The target is the L-shaped tail fiber protein.

Target sequence: MSILQHSKGATFNYVFDIPDTIGNGFFRKWKATAQIRKANNNLPSGMIAQLQCYWTNESTTKQLVLSHDLTDNWPVGLAEFDVLFESVDGQSMRSSIMPVQIVRGVTQR

Starting nanobody: EVQLVESGGGLVQPGGSLRLSCAASGVLFEETLAGWFRQAPGKGREFVATHIWFGSSDRTNYADSVKGRFTISRDNAGNSVYLQMNSLRAEDTAVYYCLFGDLSDFFAQPGEQYWGQGTQVTVSS

Folding the sequences together gives this model.
């Protein structure tokens, strides 16, 4: 598996596929939150962005899109993100950590 | 060697009930997920129901087409999972497969997955 690469200044998008074994609709009414941070840095200063989370289909909850529009100020280097799912009754599930290499853009405006 | 054996399938009239059982032999330790899938002729395997343990509690999930009619249950002391099927319809006709799995990596990294051989359910008038 190659590490995901993101060119700063581009819109960040990642599609997170939910395993078929969990079944469609499992995450209905769950809250999904995701952050991208400098690698191995849980201090407030390590926060790069809060990612927007939305399902491509709210009924199936099969594909979760993580996105962020403005990435011009993202630091070059190794970053990581995950997804935290929380149910209304207090249970939580966490995805594996996804590493991201943030690189500079070449083409200027 | 882990083997899963489904039972309880058969022929039933619309509106009837069946109870499927799936018993595991061998060592099936701390599998957090148990479930049922089905496959009708000429179609892909379709999710029916799942039971997932979350620490001291559990959760179930059902396909919309069976919700309210089917109930999954699981024997905590044994390696068995059950599917109570009520108000059966012709469209429930399929081979039903049980599954035990470990949901240790949320990215669908396959932990151990054990599938049964299937049991036929036929609903016809």
């Amino acid at each position: 598996m190659s590490i995901l690469q993101h060119s700063k200044g581009a819109t960040f998008n990642y599609v997170f596929d939910i395993p078929d074994t969990i079944g469609n609709g499992f995450f209905r009414k769950w809250k999904a939150t995701a952050q991208i941070r400098k690698a191995n840095n849980n201090l407030p200063s390590g926060m790069i962005a809060q990612l927007q989370c939305y399902w491509t289909n709210e009924s199936t909850t099969k594909q979760l899109v993580l996105s962020h529009d403005l990435t011009d100020n993202w630091p070059v280097g190794l970053a990581e993100f995950d997804v935290l799912f929380e149910s209304v009754d207090g249970q939580s599930m966490r995805s594996s950590i996804m590493p991201v290499q943030i690189v500079r853009g070449v083409t200027q405006r | 060697e882990v083997q899963l054996v489904e039972s309880g399938g058969g022929l039933v009239q619309p509106g009837g009930s069946l109870r499927l059982s799936c018993a595991a032999s061998g060592v099936l330790f701390e599998e957090t997920l148990a479930g049922w899938f089905r496959q009708a002729p000429g179609k892909g395997r379709e999710f029916v129901a799942t039971h997932i343990w979350f620490g001291s509690s559990d959760r179930t999930n059902y396909a919309d087409s069976v919700k309210g009619r089917f109930t999954i249950s699981r024997d905590n002391a044994g390696n068995s999972v059950y599917l109570q099927m009520n108000s059966l319809r012709a469209e429930d006709t399929a081979v039903y497969y049980c599954l035990f799995g470990d949901l240790s990596d949320f990215f669908a990294q396959p932990g151990e997955q054990y599938w049964g051989q299937g049991t036929q359910v036929t609903v016809s008038s």

Every structure, gain, loss and neutral result here is a computational estimate rather than a measurement.

Introduced into the starting nanobody, R59M+A108S produces a predicted gain in binding. In CDR2, M59 still rests against target F26 and W30 but gives up arginine's salt bridge to D89 and hydrogen bonds to S87 and Q91. In CDR3, S108 grazes target S96, while binder F54 picks up target S92. These contacts don't readily explain the gain, but the variant becomes the current lead.

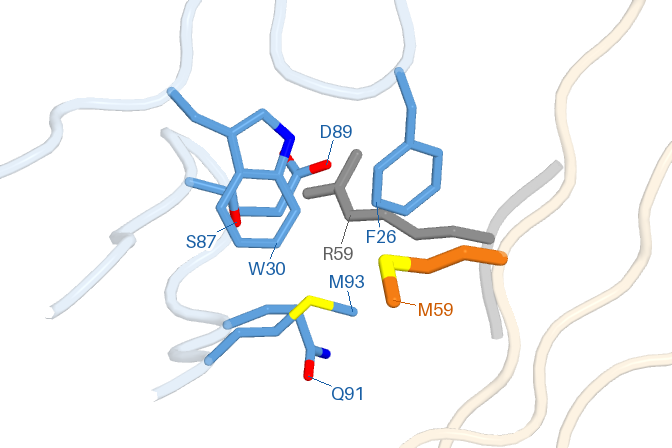
R59M near target F26, W30 and D89, with the old side chain gray, the new one orange and target residues blue. Each close-up shows one of several predicted models, with close polar atoms joined by dashes; a bond that most other predictions lack is treated as absent in the text.

Our model suggests that F54I+M59F+S108Q hinders recognition of the target. Binder F54 had covered target S92 and M93, and M59 had met F26 and W30. The variant cannot be placed reliably, so a poorer shape fit is only a guess.

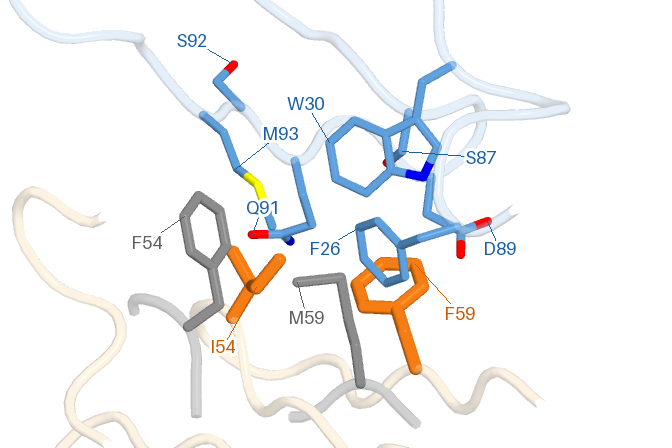
M59F and F54I beside target F26, W30, S92 and M93.

Checked in silico, I52L+F107H looks like a major downgrade. Binder I52 had touched target F26, and F107 had touched F85 and S95. No dependable binding arrangement emerges, though histidine may be too polar for the surface around target F85.

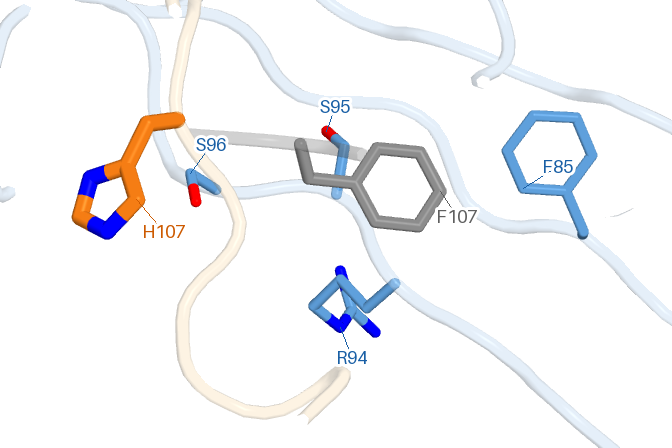
F107H overlaid on the earlier pose, near target F85 and S95.

What L33P+I52R+F54K does to predicted binding is weaken it sharply. Three hydrophobic side chains that met target T21, I22, F26, S92 and M93 give way to a proline and two positive charges. These plausibly suit the largely nonpolar patch badly, but the new geometry is uncertain.

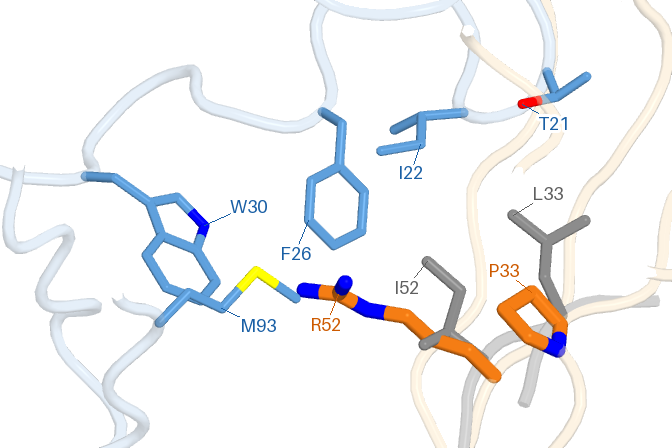
L33P and I52R overlaid on the earlier pose, near target T21, I22 and F26.

Once G55Q+P110E is introduced, the nanobody is predicted to bind more tightly. Where glycine had no lasting contact, Q55 in CDR2 hydrogen-bonds to the backbone of target R94. Binder position 110 has no steady partner before or after. The new bond may outweigh contacts lost with target I18, Q91 and S92, though the replacements aren't tested separately. Both carry forward.

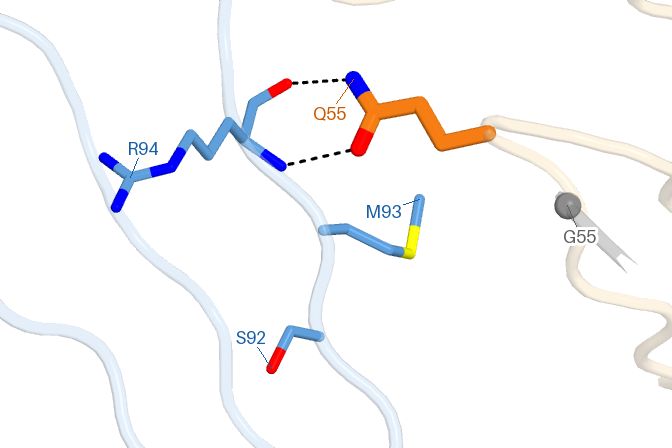
G55Q near target M93 and R94, with the old binder overlaid on the new pose.

Introduced into the current lead, G101V+F107L produces a computed loss in binding. V101 adds a contact with target T21. L107 keeps target F16, F85 and S95 but loses the ring's reach to I18, F27 and R94. Either that reduced coverage or the loss of a flexible glycine in CDR3 could be responsible.

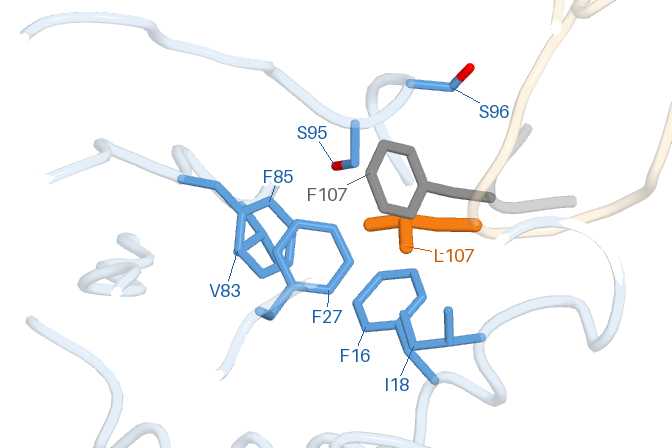
F107L among target F16, I18, F27, F85 and S95.

Our model suggests that D58A+M59R+D105G leaves recognition about the same. R59 regains its salt bridge to target D89 and hydrogen bond to Q91, but loses methionine's contact with M93. Neither binder aspartate was doing much at the interface. The changes may offset one another, and the current lead stays.

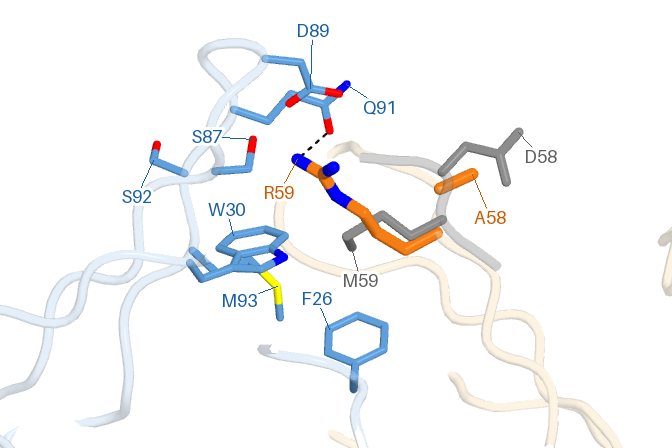
M59R and D58A near target W30, D89 and Q91.

Checked in silico, T50H+M59V looks like a downgrade. Where threonine only brushed the target, H50 presses against I22 and F26 and bonds to the G23 backbone. However, binder F47, I52 and N61 each lose a contact with target I22, suggesting that histidine crowds its neighbors. The shorter V59 also loses target M93.

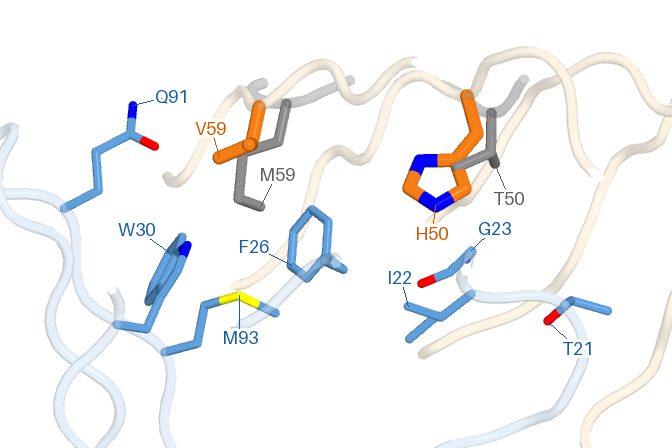
M59V and T50H near target I22, G23, F26 and W30.

What T50V+I52E does to modelled binding is weaken it greatly. Binder I52 had sat against target I22 and F26, where burying a carboxylate would probably be costly. The variant has no trustworthy pose to confirm this.

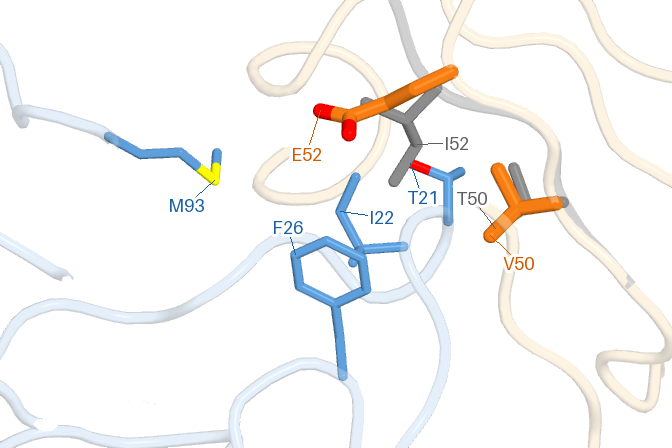
I52E and T50V overlaid on the earlier pose, near target I22 and F26.

Once M59R+F106L+F107L is introduced, the nanobody becomes a much tighter predicted binder. R59 again pairs with target D89 and Q91. In CDR3, L106 trades target I22 for F85 while keeping F27 and M93, and L107 settles on a smaller patch of F16, V83 and S95. Nearby, binder L103 gains target P19, and D105 bonds to the S96 backbone.

M59R and F107L each appeared earlier in variants that brought no gain, so context may matter: perhaps two adjacent leucines let the loop seat better. All three replacements enter the current lead.

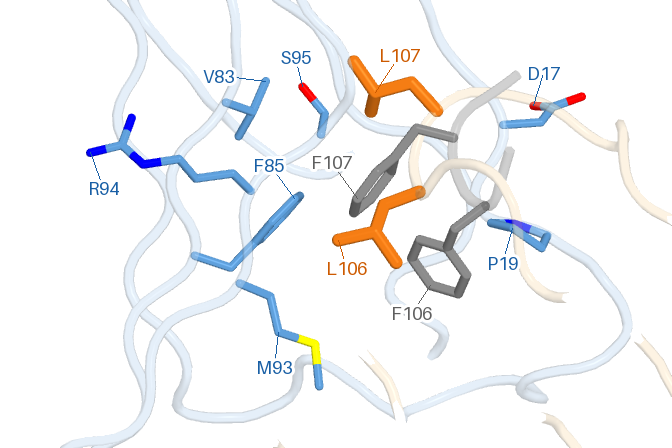
F107L and F106L near target V83, F85, M93 and S95.

Introduced into the current lead, S104R+G111L produces a predicted loss in binding. R104, like serine, only skims target S96. L111 makes a new contact with target P19, but binder L103 loses that same partner, so the added bulk may simply displace existing packing.

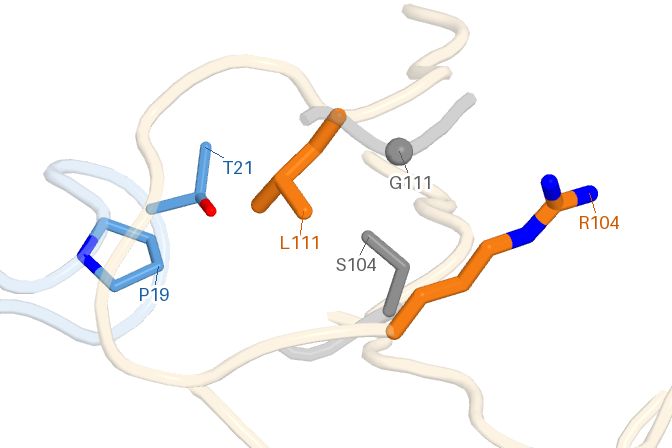
G111L and S104R with target P19 and T21.

Our model suggests that I52A+S57R+L99V strongly hinders recognition. R57 turns a marginal position into a salt bridge with target D89, and V99 keeps T21, but A52 loses I22. The binder shifts, and its Q55 bond to target R94 disappears. The new charge pair seems unable to repay those losses.

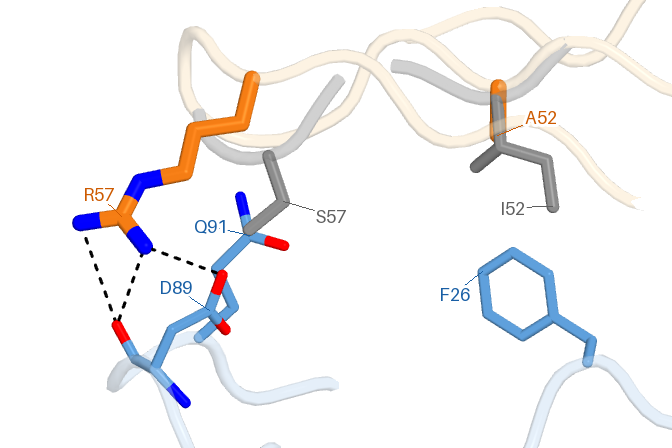
S57R and I52A near target F26, D89 and Q91, with the old binder overlaid on the new pose.

Checked in silico, L107F+Q109E looks like a large downgrade. Binder Q109 had touched target P19 and hydrogen-bonded to the backbone of I18 and D20. E109 holds none of these, possibly because glutamate lacks the amide's hydrogen-bond donor. F107 also exchanges target F16 and V83 for I18 and F85, so either replacement may contribute.

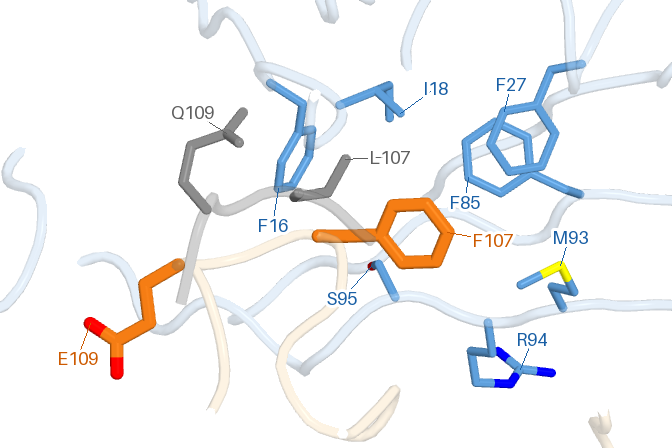
L107F and Q109E near target F16, I18 and F85.

What D58A+L99V+D105G does to computed binding is weaken it substantially. Binder D58 was peripheral, and V99 still meets target T21. G105, however, loses aspartate's hydrogen bonds to target S96, while binder L106 loses F85 and M93. D105G was tolerated in an earlier combination, when the aspartate had no steady partner; now D105 may be anchoring the loop.

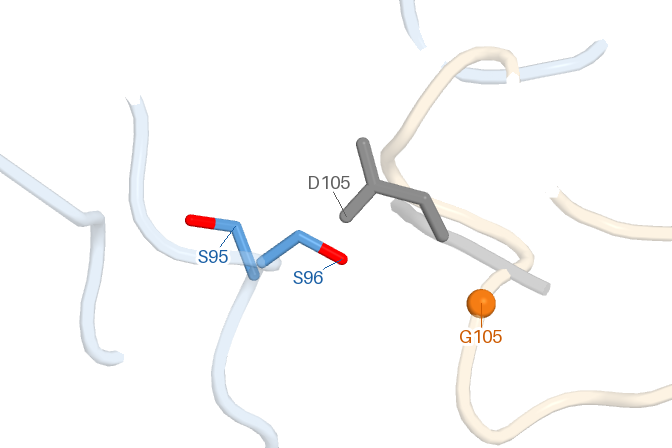
D105G beside target S95 and S96.

Once F54T+L99S is introduced, the nanobody is expected to bind far more weakly. Binder F54 had leaned on target M93, and L99 on T21. Small polar side chains probably cover these spots poorly, though the variant's placement is unresolved.

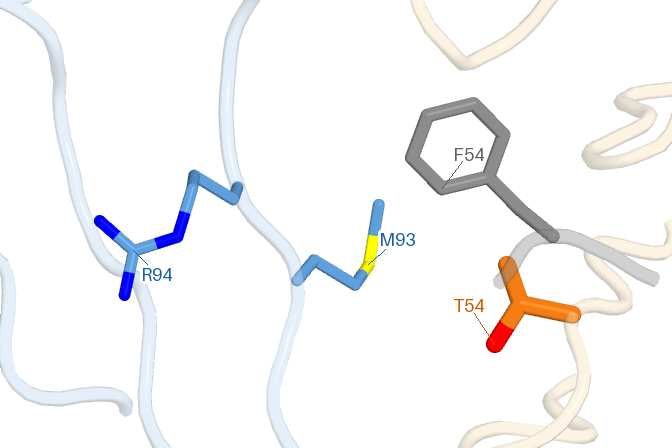
F54T beside target M93 and R94.

Introduced into the current lead, D105G+L106I produces a large predicted loss in binding. It removes the side chain bonded to target S96 and reshapes the one nestled among F27, F85 and M93. Isoleucine branches closer to the backbone and may fit less well, but no reliable complex is available to check.

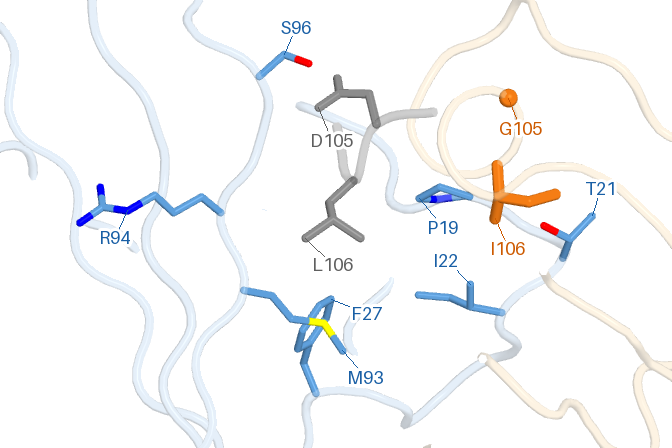
L106I and D105G overlaid on the earlier pose, near target F27, M93 and S96.

Our model suggests that I52W+L103V+S108K severely hinders recognition. W52 adds target M93, but V103 loses I22, and K108 gives up serine's faint contact with D17 and P19. Binder R59 also loses target W30, and Q109 loses I18 and P19. The size changes may unsettle both CDR2 and CDR3.

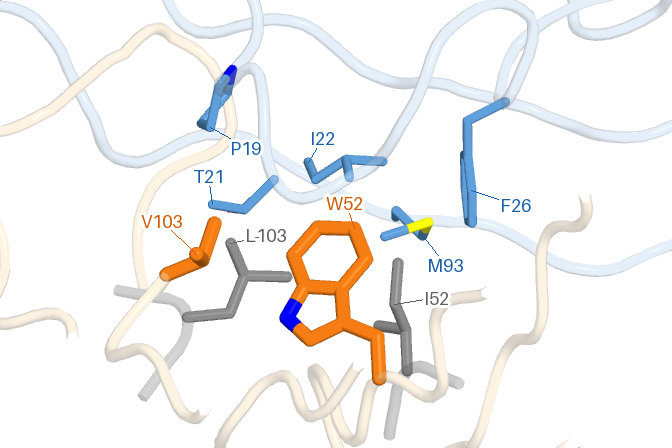
I52W and L103V near target P19, I22, F26 and M93.

Checked in silico, L33P+Q55N+L106I looks like a steep downgrade, with no convincing pose. Proline may distort CDR1 where leucine met target T21 and I22, and asparagine may fall short of the R94 backbone. The binder's fit against target F27, F85 and M93 could suffer too.

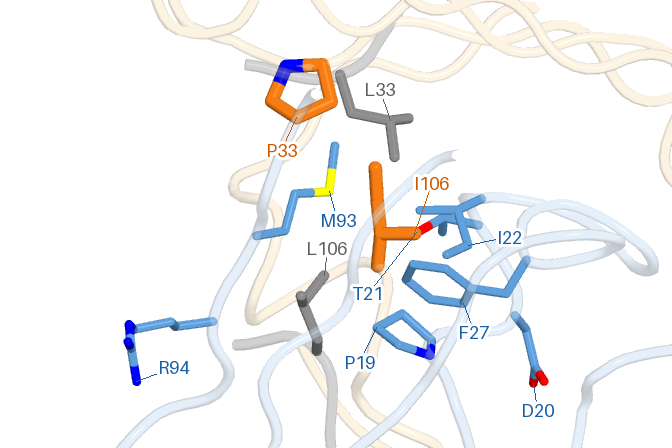
L106I and L33P overlaid on the earlier pose, near target T21, I22, F27 and M93.

What D105G+S108E does to predicted binding is weaken it markedly. E108 supplies a hydrogen bond to target S96 as G105 gives up the aspartate's bonds there. Meanwhile, binder Q109 loses target I18, P19 and D20, suggesting that reaching S96 from another position fails to keep the loop seated.

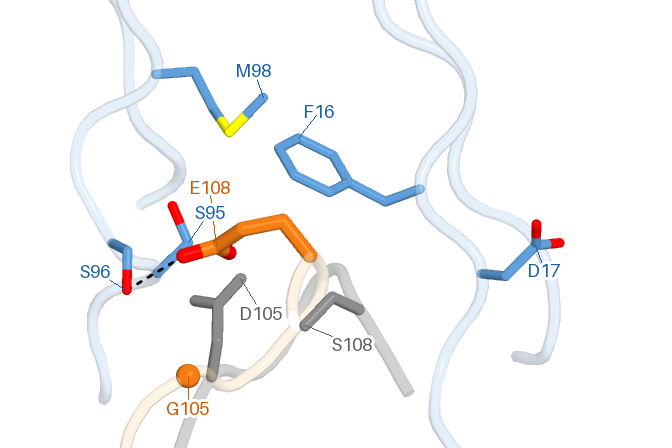
D105G and S108E near target D17, S95 and S96.

The best design overall is the current lead, which carries G55Q+F106L+F107L+A108S+P110E, with position 59 back at its original arginine. It is predicted to bind far better than the start, with a confidently modelled interface.

Final nanobody: EVQLVESGGGLVQPGGSLRLSCAASGVLFEETLAGWFRQAPGKGREFVATHIWFQSSDRTNYADSVKGRFTISRDNAGNSVYLQMNSLRAEDTAVYYCLFGDLSDLLSQEGEQYWGQGTQVTVSS

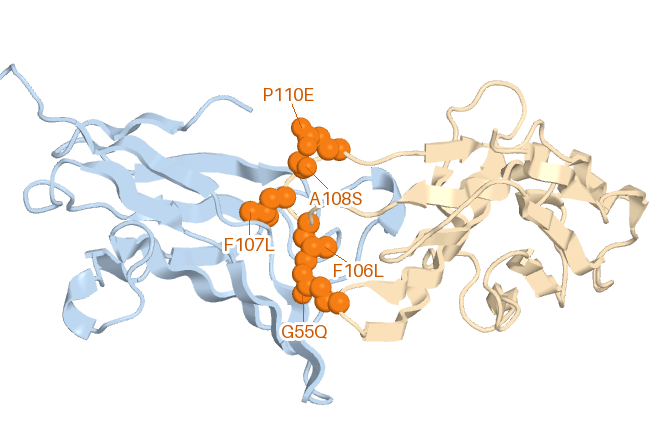
The final complex, with the target pale blue, the binder pale orange and side chains that differ from the start as orange spheres.

For this target, the predictions favor well-fitted hydrophobic side chains supported by specific polar contacts. In CDR3, that means leucines at 106 and 107 against target F16, F27, V83, F85 and M93. Binder L33, I52, L99 and L103 cover the target stretch from P19 to F26, while F54 meets M93.

Around that core, the favored binder uses Q55 to reach the target's R94 backbone, D105 to hold S96, and Q109 to bond with the I18 and D20 backbone. Binder R59 both lies against target F26 and W30 and pairs with D89, although methionine also serves there. In the framework, the unchanged N61 bonds to the target backbone from I22 to N24, and D64 pairs with target R28.

Because replacements always come in groups, the cautions are inferences. The predictions disfavor charged or small polar residues at the hydrophobic positions, proline at 33, resizing I52, and removing D105 or Q109 once they are engaged. They also argue against adding a contact at the cost of those its neighbors already make.